# Side-chain preferences of a minibinder against a bacterial acyl-CoA thioesterase

The surface this minibinder covers on its target, a bacterial acyl-CoA thioesterase, consists mainly of β-strands, with adjoining loops and a short helical stretch. It offers exposed backbone for strand pairing and hydrophobic patches bordered by charged residues. All structures and binding outcomes described here come from computation rather than experiment.

Target sequence: MSVEHWTTDADPAHVDAYIWVVTRHEVDYRGNVTEGDVVSGRTWIPEGPRGARFDRLIEFTGPDGKVKVSAKSTWAMIDKESGRLMRVPAEVAANFIEG

Starting binder, 83 residues: QVLEFDFDPNAAPFLFQLGDFYVLLRPLIINGRLIIRASIFDKNGKLLDSRSKSLGSPFAPEVDFKIRFRKVDGKRKVDIEVQ

Co-folded model of the target and the binder:
């Protein structure tokens, strides 16, 4: 595999330099979320990244408006070339909390 | 009953039962976008339909969404609505 094609292009290499992966996914199934043919969900990020990772929360509600499934997923930024965790750059981190 | 689907290590899967169907929801981050993929399977694990929709920036505050599994001519179709 040739990695040089990615690292020699200033803009495309930066766009394709990393991926986000889930390193932990914790789900609480408390009841049924389905309402016939509809699933309602809400997702948000409670706080900005720490190091290479951030948490995303998600909730699914049932027809009575109560939360039936809640989850926390931990996402990590991975450098594609090295396969290692990559500290979230400051400019990316600034987008997590809109000021 | 055995439900089989491709594992995606870049996703955070949720599996729900909808009557005699199974629903798999997979939030992903691809190319700077938060994507949700929704798939519906029959009771034997056969994929009936799948759709993806951008929920926007993965860093935006709160996103509300609905996923509908409409019946069309005896088939299930997935529709994703971002609130």
């Amino acid at each position: 595999m040739s990695v040089e094609h990615w690292t020699t292009d200033a803009d495309p290499a930066h766009v394709d330099a990393y991926i986000w992966v889930v390193t932990r996914h914790e789900v609480d199934y408390r009841g049924n979320v389905t309402e016939g043919d509809v699933v309602s969900g809400r997702t948000w990020i409670p706080e900005g990244p720490r190091g290479a990772r951030f948490d995303r929360l998600i909730e699914f509600t049932g027809p009575d408006g109560k939360v039936k499934v809640s989850a926390k997923s931990t996402w990590a930024m991975i450098d594609k070339e090295s396969g290692r965790l990559m500290r979230v750059p400051a400019e990316v981190a600034a987008n997590f909390i809109e000021g | 009953q055995v439900l089989e689907f491709d594992f995606d290590p870049n996703a955070a899967p949720f599996l729900f039962q909808l009557g005699d169907f199974y629903v798999l929801l997979r939030p992903l981050i691809i190319n700077g976008r938060l994507i949700i993929r929704a798939s519906i399977f029959d009771k034997n694990g056969k994929l009936l339909d799948s759709r993806s929709k951008s929920l926007g920036s993965p860093f935006a505050p709160e996103v509300d969404f609905k996923i509908r599994f409409r019946k069309v001519d005896g088939k299930r179709k997935v529709d994703i609505e971002v609130q």

Initially, the binder's fifth strand pairs with the target between Asp37 and Thr43, while its first strand runs past target His25 and Tyr29. Each mutant is made from, and compared with, the working design, meaning the best so far.

## 1. p.Glu62Trp and p.Phe65His

Our calculations indicate that p.Glu62Trp with p.Phe65His strongly disfavors complex formation. In the fifth strand, Trp62 cannot reproduce the glutamate's salt bridge to target Arg42. His65 hydrogen-bonds to target Gly41, but this smaller, more polar ring loses the phenylalanine's contacts with Arg42, Ile58 and Phe60. Either loss could contribute, and the starting design is retained.

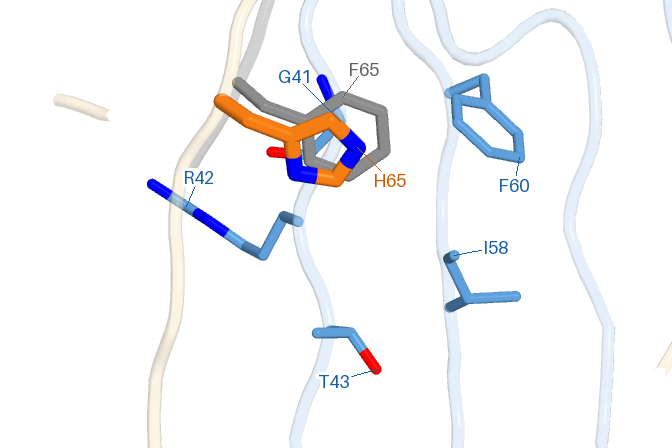
Binder p.Phe65His (old side chain gray, new orange) beside target Gly41, Ile58 and Phe60 (blue). These views use one predicted model apiece and draw its polar contacts as dashes; only those that persist from model to model count as bonds in the text.

## 2. p.Pro27Glu

The p.Pro27Glu mutant's predicted grip on the target is tighter than before. In the second strand, proline only grazes target Ile58 and Trp75, whereas glutamate hydrogen-bonds to target Thr43. The gain may reflect that bond or the removal of proline, which suits strands poorly. This mutant becomes the working design.

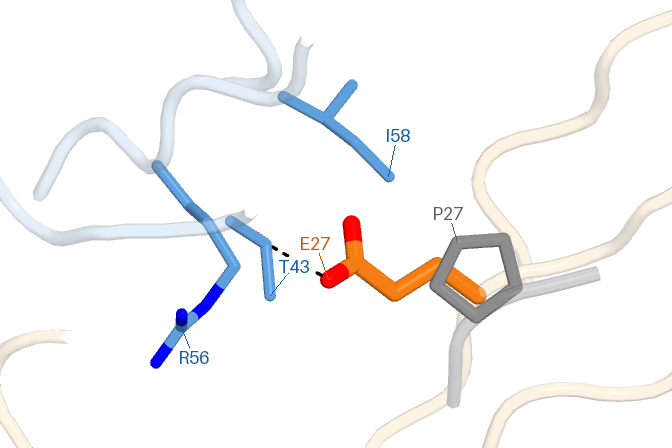
Binder p.Pro27Glu with target Thr43, Arg56 and Ile58.

## 3. p.Phe5Tyr and p.Arg76Lys

With p.Phe5Tyr and p.Arg76Lys, modelled binding parallels that of the working design. Neither aromatic residue at loop position 5 holds a steady target contact. In the sixth strand, Lys76 gives up the arginine's salt bridge to target Asp37, which therefore appears dispensable. Neither mutation is kept.

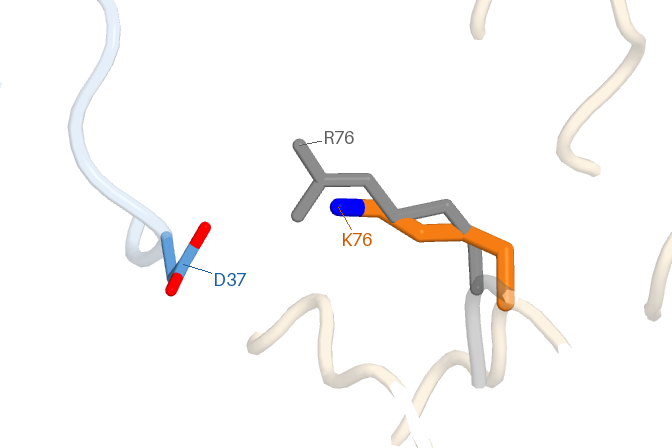
Binder p.Arg76Lys with target Asp37.

## 4. p.Asn10Ile and p.Phe65Ser

When p.Asn10Ile and p.Phe65Ser are introduced, the predicted complex is weaker. Loop residue 10 remains at the margin of target Trp20, Val21 and Trp75. Ser65 preserves backbone pairing with target Gly41 but is too short to reach Ile58 and Phe60, making lost hydrophobic packing the likelier explanation. The pair is discarded.

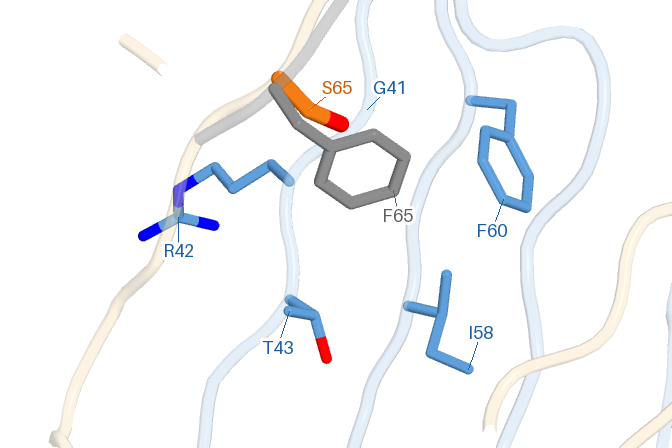
Binder p.Phe65Ser with target Gly41, Ile58 and Phe60.

## 5. p.Asn10Arg and p.Ile30Asp

The binder is changed by p.Asn10Arg and p.Ile30Asp, with no net effect on computed binding. Arg10 reaches target Ile19, while Asp30, in the second strand, abandons the isoleucine's contact with target Trp6. These changes may be minor or may cancel, and the working design stands.

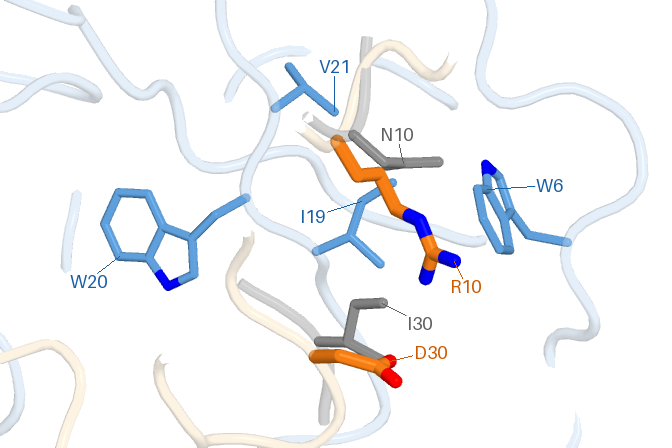
Binder p.Asn10Arg and p.Ile30Asp with target Trp6, Ile19, Trp20 and Val21.

## 6. p.Arg37Lys

Our calculations indicate that p.Arg37Lys is neutral toward complex formation. Lysine conserves the charge in the third strand but, unlike arginine, does not rest against target Trp6. Binder Ile30 also loses that tryptophan, suggesting that it contributes little. Arg37 is retained.

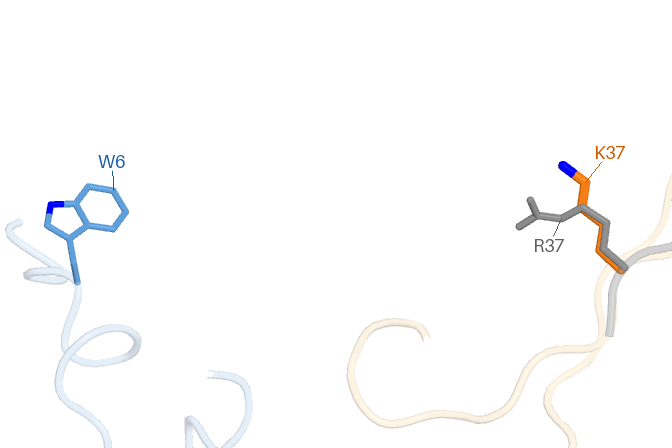
Binder p.Arg37Lys with target Trp6.

## 7. p.Leu18Met and p.Leu25Lys

With p.Leu18Met and p.Leu25Lys, the modelled grip is looser than before. First-strand residue 18 moves from target Thr34 to Val33, and binder Gln17 loses its backbone hydrogen bond to Thr34. Second-strand Lys25 still meets target Phe60 but brings a charge to a hydrophobic patch, a plausible penalty that this pair cannot isolate. Both leucines stay.

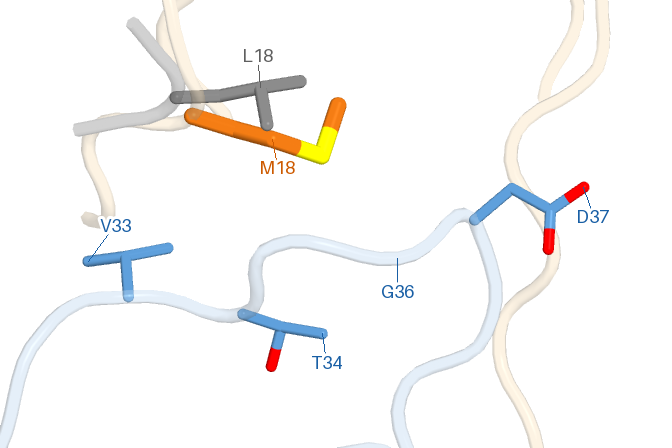
Binder p.Leu18Met with target Val33 and Thr34.

## 8. p.Phe65Ala and p.Ile67Leu

The mutant combining p.Phe65Ala and p.Ile67Leu is predicted to underperform the working design by a wide margin. Both residues maintain backbone pairing, with target Gly41 and Val39 respectively, but alanine cannot cover target Ile58 and Phe60. Binder Glu27 also loses its bond to target Thr43. Strand pairing alone seems insufficient, although leucine's lower strand propensity may contribute. Neither mutation is adopted.

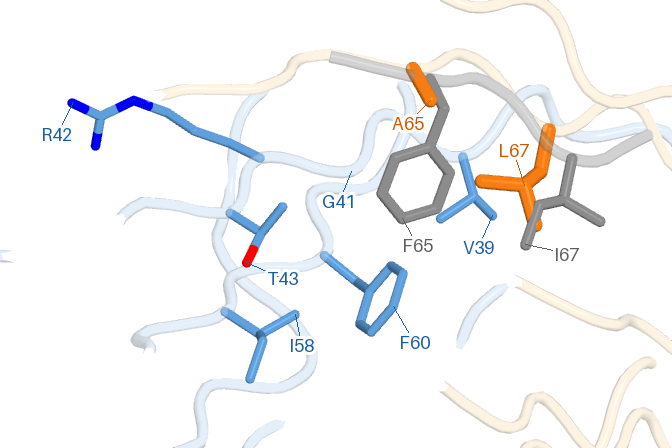
Binder p.Phe65Ala and p.Ile67Leu with target Val39, Gly41, Ile58 and Phe60.

## 9. p.Leu34Ile and p.Arg51Phe

When p.Leu34Ile and p.Arg51Phe are introduced, the computed complex is weaker. Third-strand Ile34 lies against target Arg56 as leucine does, while fourth-strand Phe51 loses the arginine's contact with the oppositely charged target Glu4. Hydrogen bonds to target Val22, Thr34 and Thr43 also disappear elsewhere, so the cause is hard to localize. The working design is unchanged.

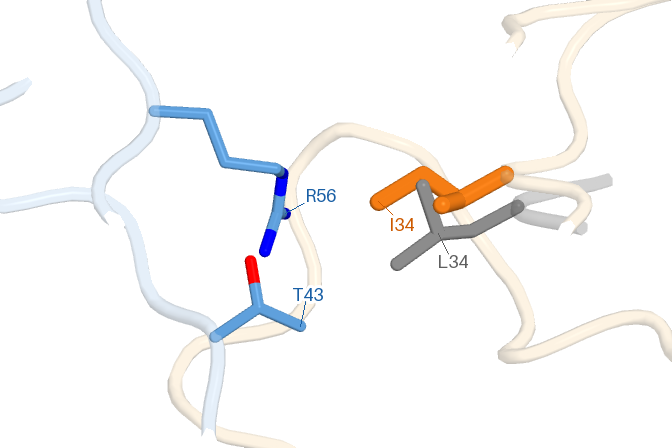
Binder p.Leu34Ile with target Thr43 and Arg56.

## 10. p.Phe16Ile and p.Ile29His

The binder is changed by p.Phe16Ile and p.Ile29His, and severe impairment of binding is predicted. The binder shifts on the target. First-strand Ile16 keeps target Phe60 but exchanges Tyr29, Val33 and Thr34 for Val27 and Val69. Second-strand His29 loses target Phe54 and sets a polar ring against Trp20 and Trp75, which probably prefer an aliphatic partner. Either mutation could drive the shift, and both are dropped.

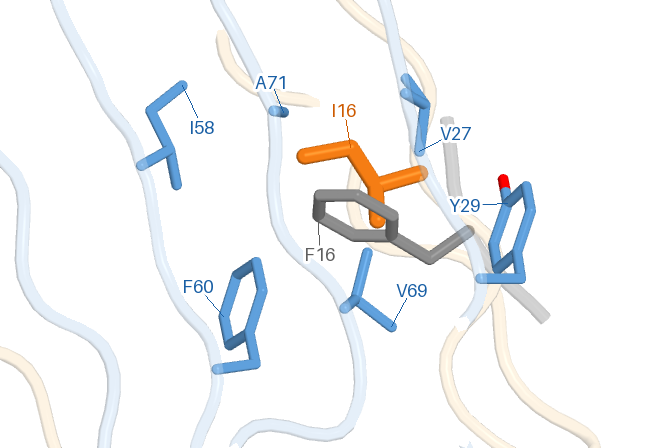
Binder p.Phe16Ile with target Val27, Tyr29, Phe60 and Val69, the old binder superimposed on the new pose.

## 11. p.Asn10Ala and p.Lys71Tyr

Our calculations indicate that p.Asn10Ala with p.Lys71Tyr is neutral toward complex formation. Ala10, like asparagine, only brushes the target around Trp20, and fifth-strand Tyr71 loses a marginal contact with target Asp37. Both positions appear peripheral, and neither mutation is carried forward.

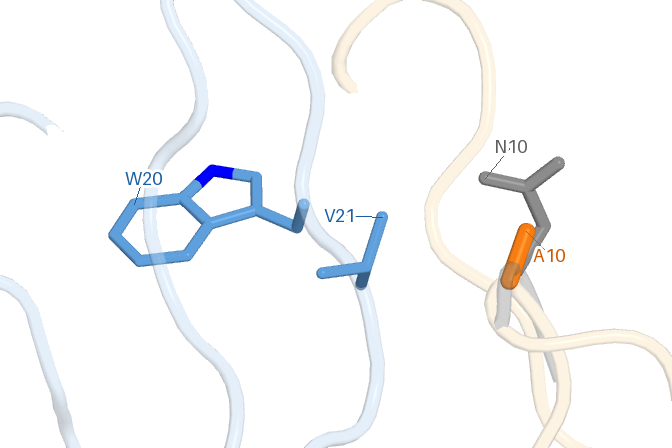
Binder p.Asn10Ala with target Trp20 and Val21.

## 12. p.Pro58Ala and p.Phe59Tyr

With p.Pro58Ala and p.Phe59Tyr, the predicted grip is tighter than before. In this binder loop, Ala58 preserves the backbone hydrogen bond to target Arg56. Tyr59 retains the ring's packing against target Trp20, Val92, Asn95 and Phe96 while adding hydrogen bonds to Tyr18 and Trp20. Binder Glu27 also gains a salt bridge to target Arg56. The new hydroxyl plausibly helps, although alanine may also relax the loop. Both mutations enter the working design.

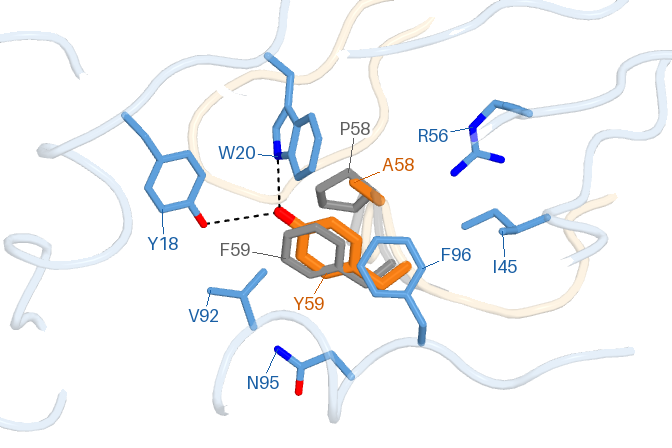
Binder p.Pro58Ala and p.Phe59Tyr with target Tyr18, Trp20, Arg56, Val92, Asn95 and Phe96.

## 13. p.Leu18Val and p.Phe65Arg

With p.Leu18Val and p.Phe65Arg, modelled binding underperforms the working design. Val18 contacts target Val33 through Glu35, but other first-strand contacts with target His25, Val27 and Tyr29 lapse. Arg65 hydrogen-bonds to target Thr43 yet leaves Ile58 and Phe60, suggesting that a polar bond does not replace aromatic packing here. The pair is set aside.

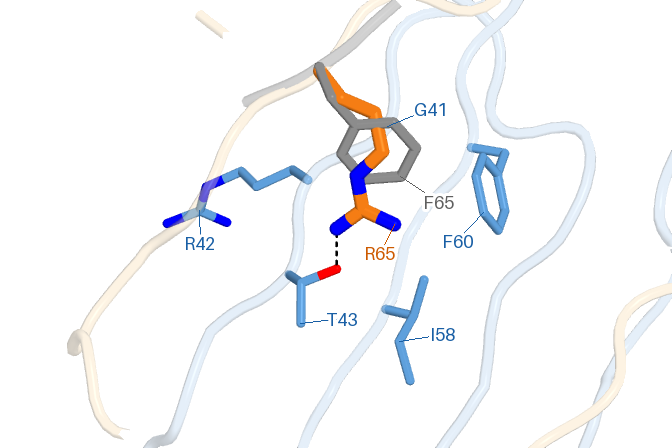
Binder p.Phe65Arg with target Thr43, Ile58 and Phe60.

## 14. p.Glu27Ile and p.Leu28His

When p.Glu27Ile and p.Leu28His are introduced, the predicted complex is essentially no different. Ile27 trades polar bonds to target Thr43 and Arg56 for hydrophobic contact with Ile58, while residue 28 still only skims target Trp75. Glutamate's earlier benefit may thus owe something to replacing proline, or the two kinds of contact may be comparable. Glu27 and Leu28 remain.

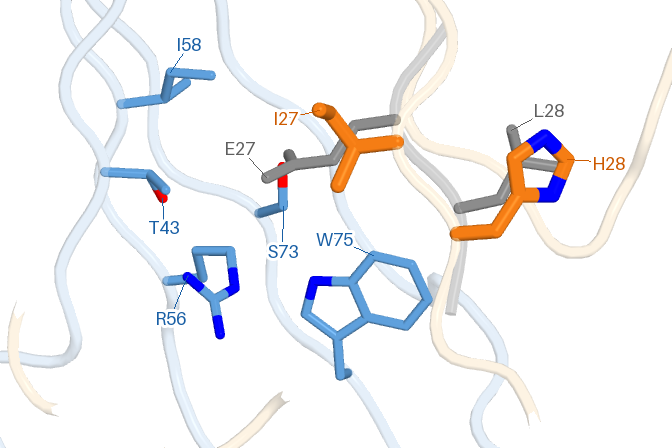
Binder p.Glu27Ile and p.Leu28His with target Thr43, Arg56, Ile58 and Trp75.

## 15. p.Phe16Met and p.Asn31Asp

The binder is changed by p.Phe16Met and p.Asn31Asp, and no net effect on binding is expected. Met16 loses target Tyr29 but keeps Val33, Phe60 and Val69, so a ring seems unnecessary here. Loop residue 31 leaves target Val15 and places a negative charge near Asp16, without an evident overall cost. Neither mutation is kept.

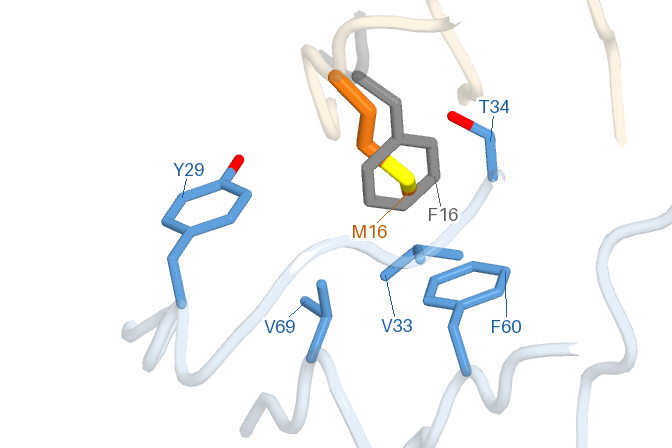
Binder p.Phe16Met with target Tyr29, Val33, Phe60 and Val69.

## 16. p.Leu15Tyr and p.Phe16Leu

Our calculations indicate that p.Leu15Tyr with p.Phe16Leu favors complex formation. Tyr15 adds packing against target Tyr29 to the existing backbone hydrogen bond. Leu16 relinquishes target Tyr29, Phe60 and Val69 and sits against Val33 and Val39. Binder Gln17 now touches target Asn32 and pairs with the Val33 backbone. The first strand appears better seated, though neither mutation can be credited alone. Both join the working design.

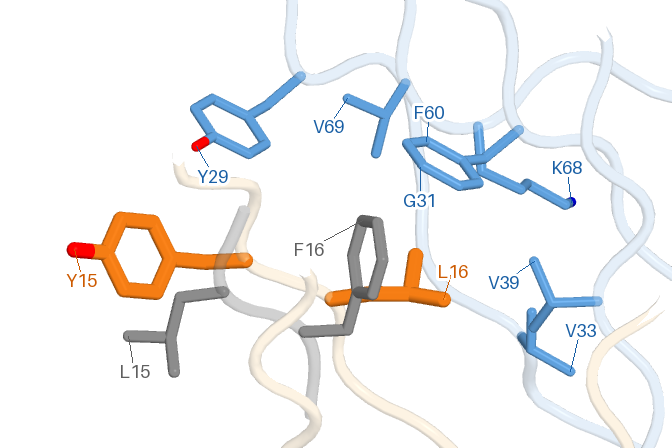
Binder p.Leu15Tyr and p.Phe16Leu with target Tyr29, Val33, Val39 and Phe60.

## 17. p.Gly32His

The p.Gly32His mutant's computed grip is no tighter or looser than before. The loop glycine makes only slight contact with target Asp16, whereas histidine lies against target Tyr18 and hydrogen-bonds to it. These added contacts do not explain the unchanged outcome. Gly32 is retained.

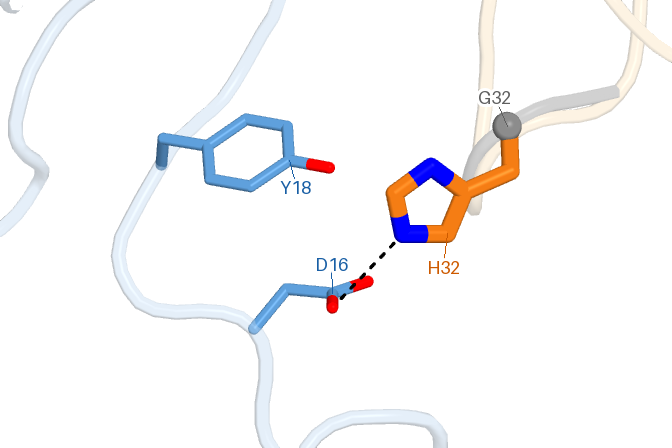
Binder p.Gly32His with target Asp16 and Tyr18.

## What the target asks of a binder

The best design overall is mutant 16, carrying p.Leu15Tyr, p.Phe16Leu, p.Pro27Glu, p.Pro58Ala and p.Phe59Tyr. Its interface is modelled with confidence, and its predicted binding is far better than the starting binder's.

Final binder: QVLEFDFDPNAAPFYLQLGDFYVLLRELIINGRLIIRASIFDKNGKLLDSRSKSLGSAYAPEVDFKIRFRKVDGKRKVDIEVQ

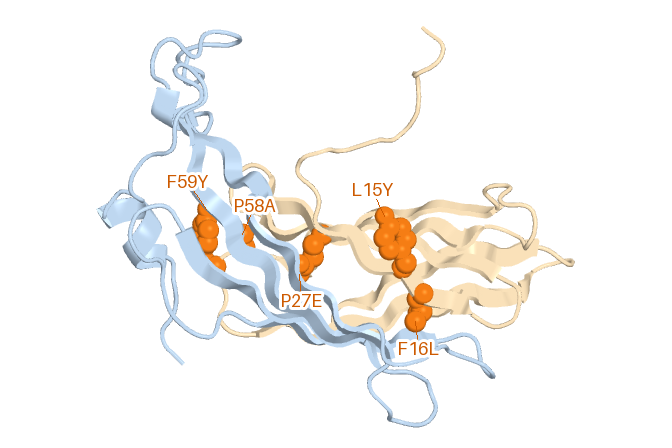
The final complex, with the target pale blue, the binder pale orange and side chains differing from the start as orange spheres.

The predictions favor a binder that pairs its fifth strand with the target's backbone and covers the hydrophobic surface alongside. Binder Phe65, Phe14 and Leu25 gather around target Phe60, Ile29 meets target Trp20, Phe54 and Trp75, and Glu62 complements target Arg42. The predictions also favor tyrosine at binder position 15 with leucine at 16, facing target Tyr29 and Val33, and alanine at 58 with tyrosine at 59, whose ring both packs and hydrogen-bonds at target Trp20. Position 27 accepts glutamate or, alongside His28, isoleucine.

The clearest thing to avoid is a small or polar residue at binder position 65: every replacement loses target Ile58 and Phe60 and accompanies weaker predicted binding, though always with a second mutation present. Proline at 27 is disfavored, as are, more tentatively, lysine at 25, histidine at 29 and loss of the charge at 62. Peripheral contacts with target Trp6, or from binder positions 10 and 32, bring little predicted return.